# Side-chain chemistry at a nanobody interface with an Erwinia Ig-like protein

A protein surface made largely of loops poses a mixed chemical problem. Nonpolar side chains lie among amides, carboxylates and exposed backbone, and a binder must cover the former without stranding the latter away from water. The site considered here is such a surface, on an Ig-like domain-containing protein from an unclassified Erwinia; the sequence may represent only one domain. All structures and binding outcomes below come from computation, not measurement.

Target sequence: QVDDLEVAADGLSITGTGEPGASITVRDADGNVISLPGTVVGEDGNFTVSLNIPQTNGETLSVTQTDEAGNPSDPATVDAGDTTPPAQVDDLEVAADGLSITG

Starting nanobody: QVQLQESGGGLVQAGGSLRLSCAVSGSTISNFAFGWYRQAPGKQREFVASINTYGNAVYRDSVKGRFTISRDNAKNTVYLQMNSLKPEDTAVYYCNAQDVRGYYSGGEYDYWGQGTQVTVSS

Backbone model:
């Protein structure tokens, strides 16, 4: 199972940790794959997975890693930031800044 | 009706270079993410490179440093620059596109081209 998940403020990437060499997949709450394919956990155990579909409305996302043998992990969940409604101060998510802007 | 047309494939000697193009008709591409995939005879199709709407790119490890994906939204075209080609890069290369608007509207959002052959001779 992946760990340390954080969704970037622009909703276009997720950072986390996992097993070096494992492939990362992100799904939305409906089960649709929304991640760019080909993201693999680095040798240092870190990954940054880019998303094809921006997630900026507080969506609950499911992240799995799959080892080279094709065995998927149990999913870990993370919530995207909600950048649309400005009305509730106590619901403000501290969004990851542009840590994942470079590709 | 969105269509993808790959071009730029051909025969090249090992160590050489090719640039593949994926031209998109029927829509502008600013809201599309793209991928290049390849399939050699008798093998499963495999991921090569991808680029999202913001320009973030991911590469298969075996092509990092040799291949570069890029996009030119003004020309509705995505490129794969392939340098230092090896015989194991021989395959049919396919362009894939995913339309963010189609995703949110529940419409068609996943598109594939017909492929272009790349052959790298030793």
């Amino acid at each position: 199972q992946v760990d340390d998940l954080e969704v970037a403020a622009d909703g276009l990437s997720i950072t986390g940790t996992g097993e070096p060499g494992a492939s990362i997949t992100v799904r939305d709450a409906d089960g649709n794959v929304i991640s760019l394919p080909g993201t693999v956990v680095g040798e240092d155990g870190n990954f940054t997975v880019s998303l094809n579909i921006p997630q900026t409305n507080g969506e609950t996302l499911s992240v799995t890693q799959t080892d080279e043998a094709g065995n998927p992990s149990d999913p870990a969940t993370v919530d995207a930031g909600d950048t649309t409604p400005p009305a509730q101060v106590d619901d403000l998510e501290v969004a990851a800044d542009g840590l994942s802007i470079t590709g | 009706q969105v269509q993808l047309q790959e071009s730029g494939g051909g025969l090249v000697q090992a160590g050489g270079s090719l640039r593949l193009s994926c031209a998109v008709s029927g829509s502008t591409i600013s809201n599309f993410a793209f991928g290049w995939y390849r399939q050699a005879p008798g093998k499963q199709r495999e991921f090569v490179a991808s680029i999202n709407t913001y320009g973030n790119a991911v590469y298969r490890d075996s092509v990092k440093g040799r291949f570069t994906i890029s996009r030119d939204n003004a020309k509705n075209t995505v490129y794969l620059q392939m340098n230092s080609l090896k015989p194991e890069d021989t395959a049919v290369y396919y362009c894939n596109a995913q339309d963010v608007r189609g995703y949110y509207s529940g419409g068609e959002y996943d598109y594939w081209g017909q492929g272009t052959q790349v052959t790298v001779s030793s």

Residues are numbered sequentially along each chain, not by an antibody scheme. Each trial alters the parent sequence, meaning the best design so far. The starting nanobody cannot be placed reliably on the target.

## The CDR2 and CDR3 loops

Trial 1 combines Tyr54His in CDR2 with Val100Thr in CDR3, and predicted affinity falls. One substitution shrinks an aromatic ring and the other trades a methyl for a hydroxyl. Neither parent nor variant has a dependable binding orientation, so contacts cannot explain the decline.

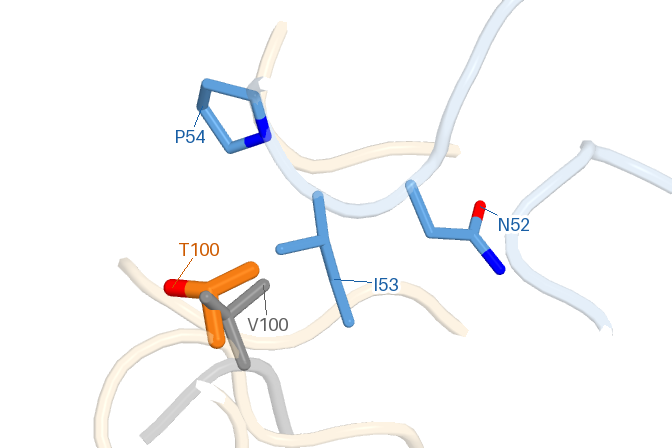
Val100Thr near target Asn52, Ile53 and Pro54, with the old side chain in gray, the new one in orange and target residues in blue. Only one of the repeated predictions is pictured each time, with dashes for its possible hydrogen bonds; the discussion ignores those that don't recur across predictions.

In trial 2, Ala57Thr in CDR2 is predicted to be helpful. The complex now takes a definite arrangement, yet the threonine makes no consistent contact with the target. Its effect may be indirect, perhaps through the preference of β-branched residues for an extended backbone. Thr57 enters the parent sequence.

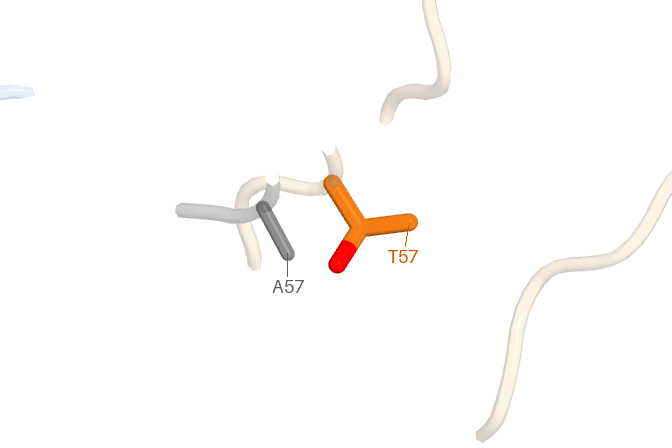
Ala57Thr, with no target residue near enough to be drawn.

Trial 3 pairs Asn52Gln with Tyr104Trp and is predicted to weaken binding greatly. In the parent, binder Asn52 grazes target Leu51 and Asn52, while binder Tyr104 rests against target Ile53 and hydrogen-bonds to Gln55, Glu59 and the Pro54 backbone. The variant cannot be placed reliably. Either the longer amide or the bulkier ring, which lacks a hydroxyl, could be responsible.

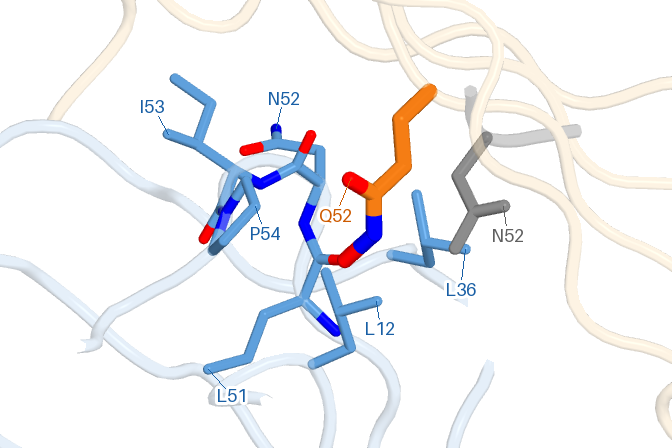
Asn52Gln among target Leu12, Leu36, Leu51, Asn52, Ile53 and Pro54.

Tyr54Asp, in trial 4, is predicted to diminish binding. The tyrosine lies against target Leu12, and with aspartate the binding orientation becomes uncertain. A short, charged side chain is probably a poor cover for leucine.

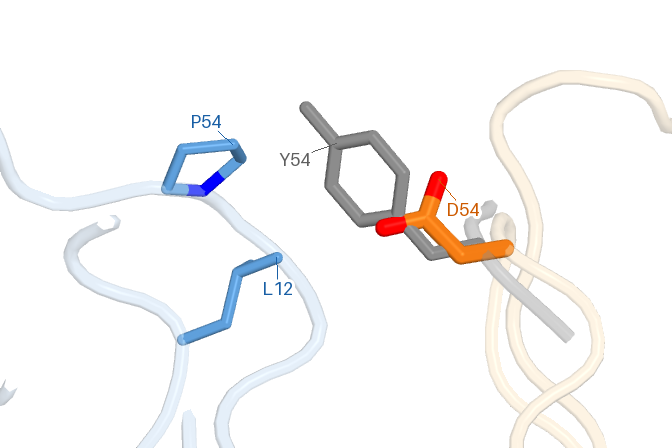
Tyr54Asp beside target Leu12 and Pro54.

## The surface around target Leu36 and Asn52

With Ala33Val in CDR1 and Asn56His in CDR2, trial 5 is predicted to boost binding greatly. Valine keeps alanine's contact with target Asn52. Binder Asn56 had no lasting partner, whereas histidine meets target Leu12 and Ser50 and hydrogen-bonds to the serine.

The nanobody also repositions. Its Ser50 and Asn52 gain hydrogen bonds to the backbone of target Pro37 and Leu51, respectively, and its Asn52 touches target Leu36. Binder Tyr37, Gln98 and Val100 lose their links to target Pro37, Asn52 and Pro54. Closer engagement of CDR2 plausibly explains the gain, although the substitutions cannot be credited separately. Both are carried forward.

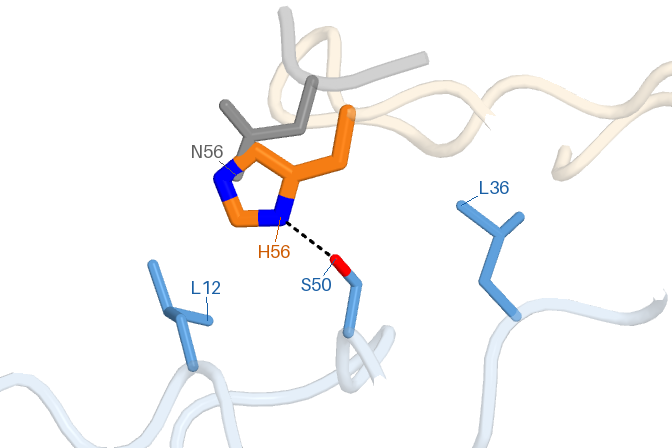
Asn56His beside target Leu12, Leu36 and Ser50.

Trial 6 introduces Val33Asn and Val58Phe, and predicted affinity falls sharply. In the parent, binder Val33 adjoins target Asn52, and binder Val58 sits against target Leu36 and Gly38. No trustworthy arrangement emerges for the variant. Phenylalanine may be too large so near the target backbone, or asparagine may be a poor replacement for valine's nonpolar surface.

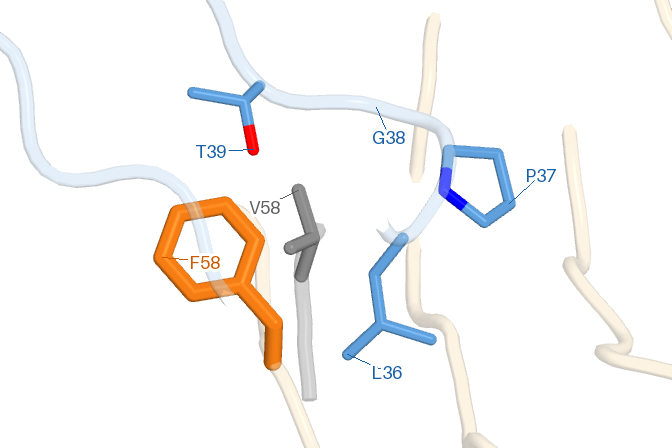
Val58Phe near target Leu36, Pro37, Gly38 and Thr39.

Ser50Leu and Tyr104Phe, together in trial 7, are predicted to be very harmful. Binder Ser50 touches target Leu36 and hydrogen-bonds to the Pro37 backbone, while Tyr104 contacts target Ile53. Each substitution removes a hydroxyl, and the variant has no reliable placement. Leucine also adds bulk at a close approach, making it the likelier, though unproven, cause.

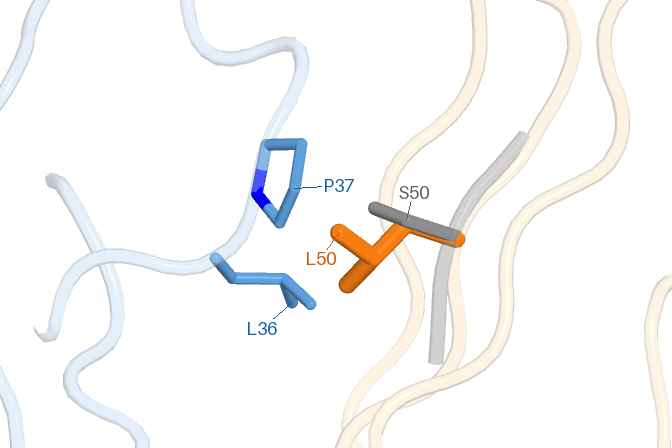
Ser50Leu near target Leu36 and Pro37, with the variant laid onto the earlier design's pose.

In trial 8, Thr53Gly and Val58Ala are predicted to strengthen binding. Binder Thr53 only brushed target Asn52, but glycine forms a backbone-to-backbone hydrogen bond with target Val89, in a helical segment. Alanine preserves valine's contacts with target Leu36 and Gly38. Smaller residues may let CDR2 settle closer, outweighing the loss of binder Asn52's contact with target Leu36 and of Tyr103's hydrogen bond to the target Val33 backbone. Both substitutions join the parent sequence, their individual contributions unresolved.

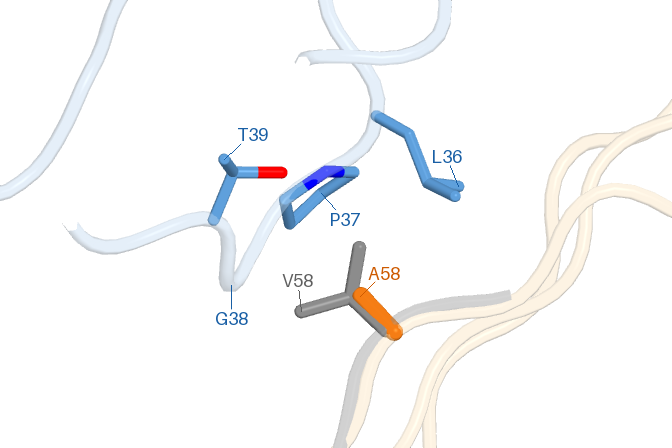
Val58Ala near target Leu36, Pro37, Gly38 and Thr39, with the old binder laid onto the new pose.

## The loops around target Asn32 and Gln88

Trial 9 combines Ser30Tyr with Tyr103Lys and is predicted to be harmless. Serine's marginal contact with target Gln88 disappears. Tyr103 lay against target Asn32, Ile34 and Ile53; lysine keeps Asn32 and hydrogen-bonds to the target Val33 backbone, while binder Tyr104 gains contact with target Asp28. Polar gains may offset the lost nonpolar surface. Without an advantage, the pair is not retained.

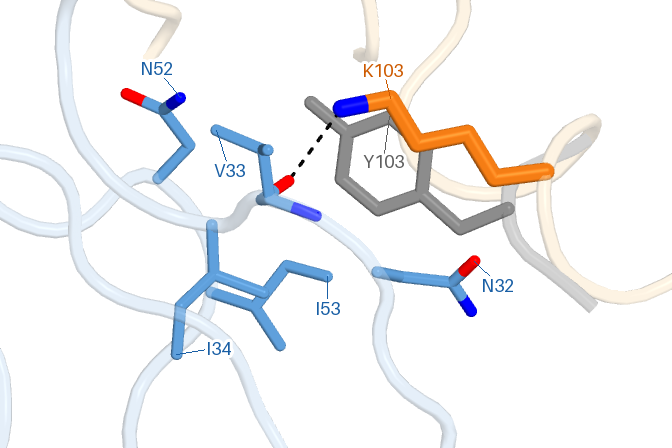
Tyr103Lys among target Asn32, Val33, Ile34, Asn52 and Ile53.

His56Tyr and Tyr104Asn, in trial 10, leave predicted affinity about level. The new tyrosine still covers target Leu12 and Ser50 but lacks histidine's hydrogen bond. Tyr104 hydrogen-bonded to target Asp28 and touched Asn32 and Ile53, whereas asparagine hydrogen-bonds to target Asp30 and Asn32. Binder Tyr103 also regains its bond to the target Val33 backbone. Both positions seem to allow alternatives, though opposing effects could be cancelling. The parent stands.

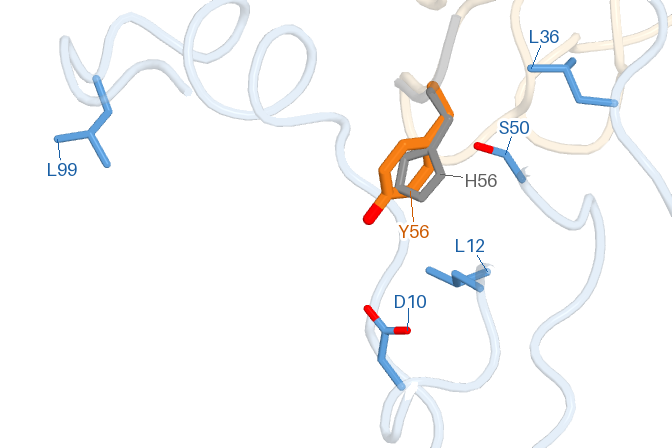
His56Tyr among target Asp10, Leu12, Leu36, Ser50 and Leu99.

Trial 11 tests Asn31Thr in CDR1, and predicted affinity scarcely changes. The asparagine's hydrogen bond to target Gln88 is lost, and threonine finds no regular partner. The nanobody moves, bringing its Ser50 against target Pro37. The lost bond may be worth little because water can replace it. Asn31 stays.

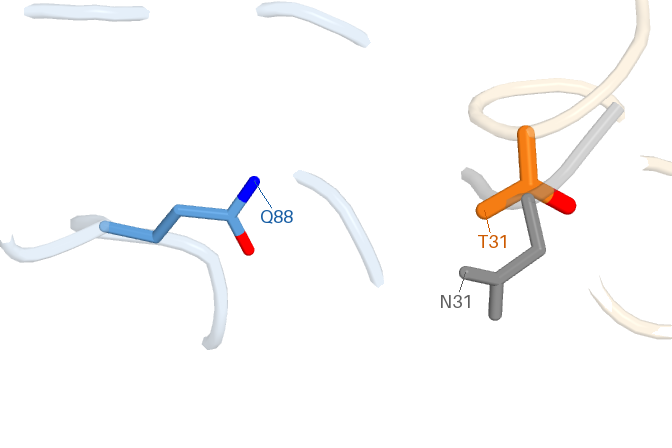
Asn31Thr beside target Gln88.

## Contacts with target Leu12, Pro37 and the Asp28 loop

Ser50Ala, in trial 12, is predicted to be harmless, though no improvement. Alanine cannot form serine's hydrogen bond to the target Pro37 backbone, but it fits against both Leu36 and Pro37. Small size therefore appears more important here than the hydroxyl, consistent with the suspicion that leucine crowds the site. The parent keeps serine.

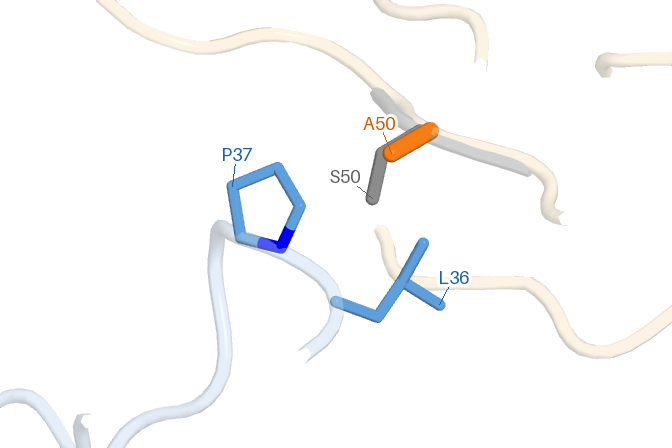
Ser50Ala beside target Leu36 and Pro37.

In trial 13, His56Thr is predicted to diminish binding severely. Threonine touches target Leu36 and Ser50, but loses both the Leu12 contact and the hydrogen bond to the serine. Since the Tyr56 variant also lacked that bond and held its ground, the more probable requirement is a ring that reaches Leu12.

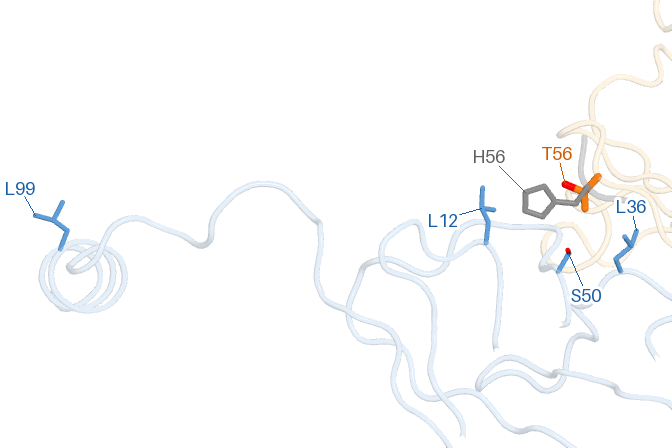
His56Thr among target Leu12, Leu36, Ser50 and Leu99.

Trial 14 makes Tyr104Glu, which is predicted to neither strengthen nor weaken binding appreciably. Tyrosine's interactions with target Asp28, Asn32 and Ile53 vanish, and glutamate has no persistent contact, possibly because the acidic loop repels it. Binder Ser50 gains contact with target Pro37. Position 104 seems to contribute little in this parent, which remains unchanged.

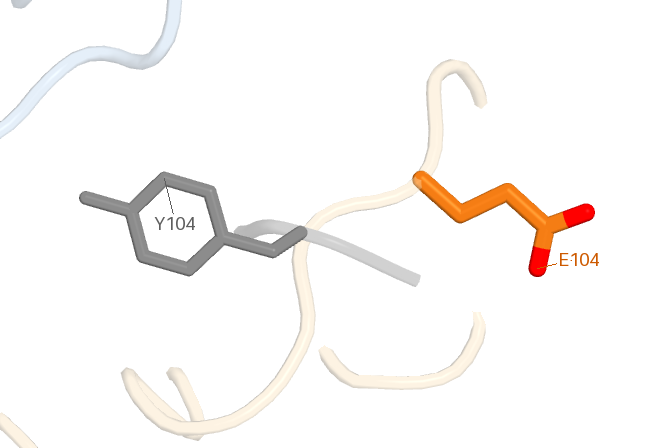
Tyr104Glu, with the old binder laid onto the new pose and no target residue near enough to be drawn.

Predicted affinity falls steeply with Tyr54Ile and Thr57Tyr in trial 15. Binder Tyr54 spans target Leu12, Pro54, Ala87 and Gln88, of which isoleucine retains only Leu12. Position 57 merely skims target Leu36 with either side chain. As the nanobody reorients, its Ser50 and Asn52 meet target Pro37 and Leu36, but Asn52 loses its bond to the target Leu51 backbone and His56 leaves target Leu12. Losing the broad ring at 54 is a plausible cause, although Tyr57 may contribute.

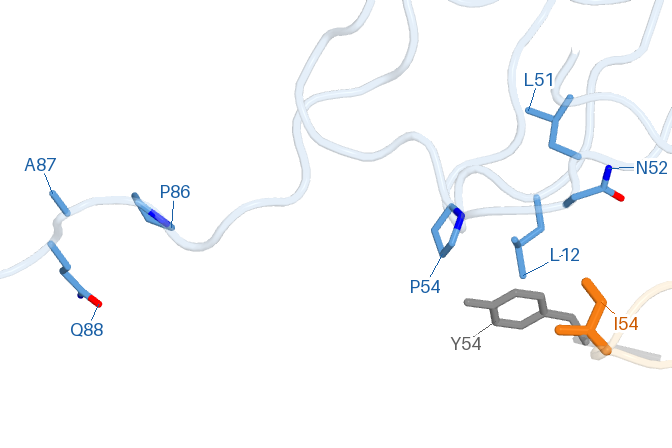
Tyr54Ile among target Leu12, Leu51, Asn52, Pro54, Pro86, Ala87 and Gln88.

Trial 16 joins Ser50Arg to Ala58Val and is predicted to be very harmful. Both original residues lie against the target's Leu36–Gly38 stretch, and enlarging them leaves no credible binding orientation. Valine was accommodated at 58 in an earlier parent, so the long, charged arginine is the stronger suspect.

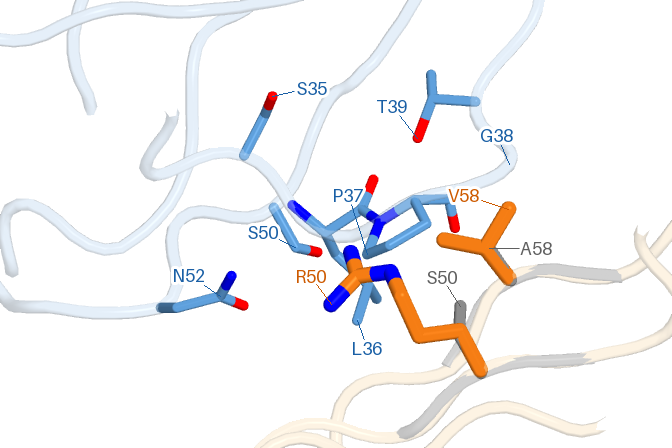
Ser50Arg and Ala58Val near target Ser35 to Thr39, Ser50 and Asn52, with the variant laid onto the earlier design's pose.

Tyr54Met, in trial 17, is predicted to weaken binding. Methionine reaches target Leu12 and Asn52 but gives up Pro54, Ala87 and Gln88, and a new contact between binder Ser50 and target Pro37 does not compensate. Hydrophobicity alone thus seems insufficient; the breadth of the tyrosine ring probably matters.

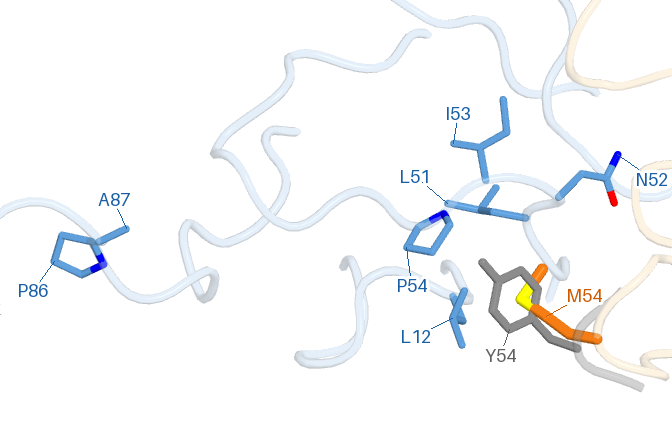
Tyr54Met among target Leu12, Leu51, Asn52, Ile53, Pro54, Pro86 and Ala87.

Trial 18 introduces Tyr104His, and predicted affinity holds roughly steady. Histidine gives up target Ile53 but hydrogen-bonds to Asp28, Asp30 and Asn32, while binder Tyr103 bonds to the target Val33 backbone. These exposed bonds probably just replace bonds to water, and the substitution is not adopted.

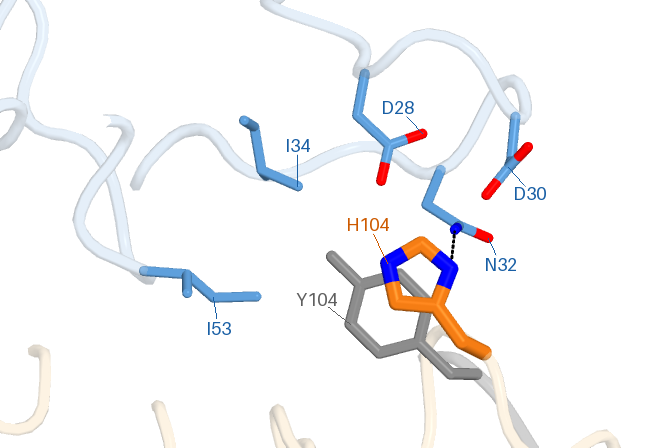
Tyr104His among target Asp28, Asp30, Asn32, Ile34 and Ile53.

## The assembled interface

The best design is the parent sequence established in trial 8, carrying Ala33Val, Thr53Gly, Asn56His, Ala57Thr and Val58Ala. Its predicted binding is far stronger than that of the starting nanobody, and its interface is modelled with confidence.

Final nanobody: QVQLQESGGGLVQAGGSLRLSCAVSGSTISNFVFGWYRQAPGKQREFVASINGYGHTAYRDSVKGRFTISRDNAKNTVYLQMNSLKPEDTAVYYCNAQDVRGYYSGGEYDYWGQGTQVTVSS

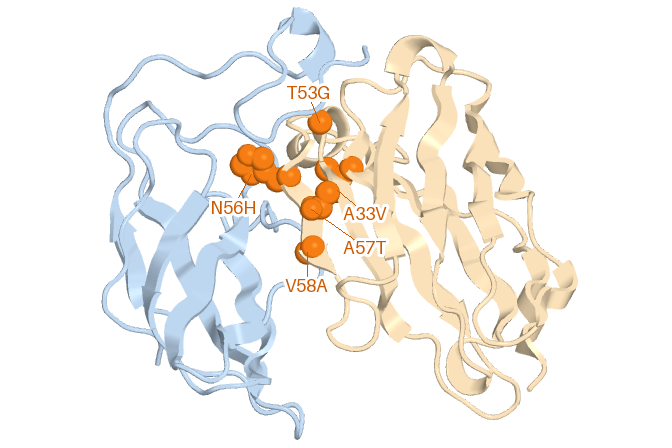
The final complex, with the target in pale blue, the binder in pale orange and side chains that differ from the start as orange spheres.

The predictions favor an interface carried by CDR2, with two rings against target Leu12. Binder position 54 does best with tyrosine, which also reaches target Pro54, Ala87 and Gln88. Position 56 suits histidine, or apparently tyrosine, spanning target Leu12 and Ser50. Small residues are favored facing the target's Leu36–Gly38 stretch: serine or alanine at 50 and alanine at 58, with framework Phe47 nearby. Binder Asn52 and Gly53 bond to the backbone of target Leu51 and Val89, while Val33 and Val100 cover target Asn52 and Ile53. Thr57 is favored over alanine, despite hardly contacting the target.

The predictions disfavor aspartate or a non-aromatic hydrophobe at binder position 54, threonine at 56 and, on the evidence of paired substitutions only, bulky residues at 50 and 58. Binder positions 30, 31, 103 and 104 tolerate several changes, but new hydrogen bonds to the target's Asp28–Val33 loop bring no predicted gain.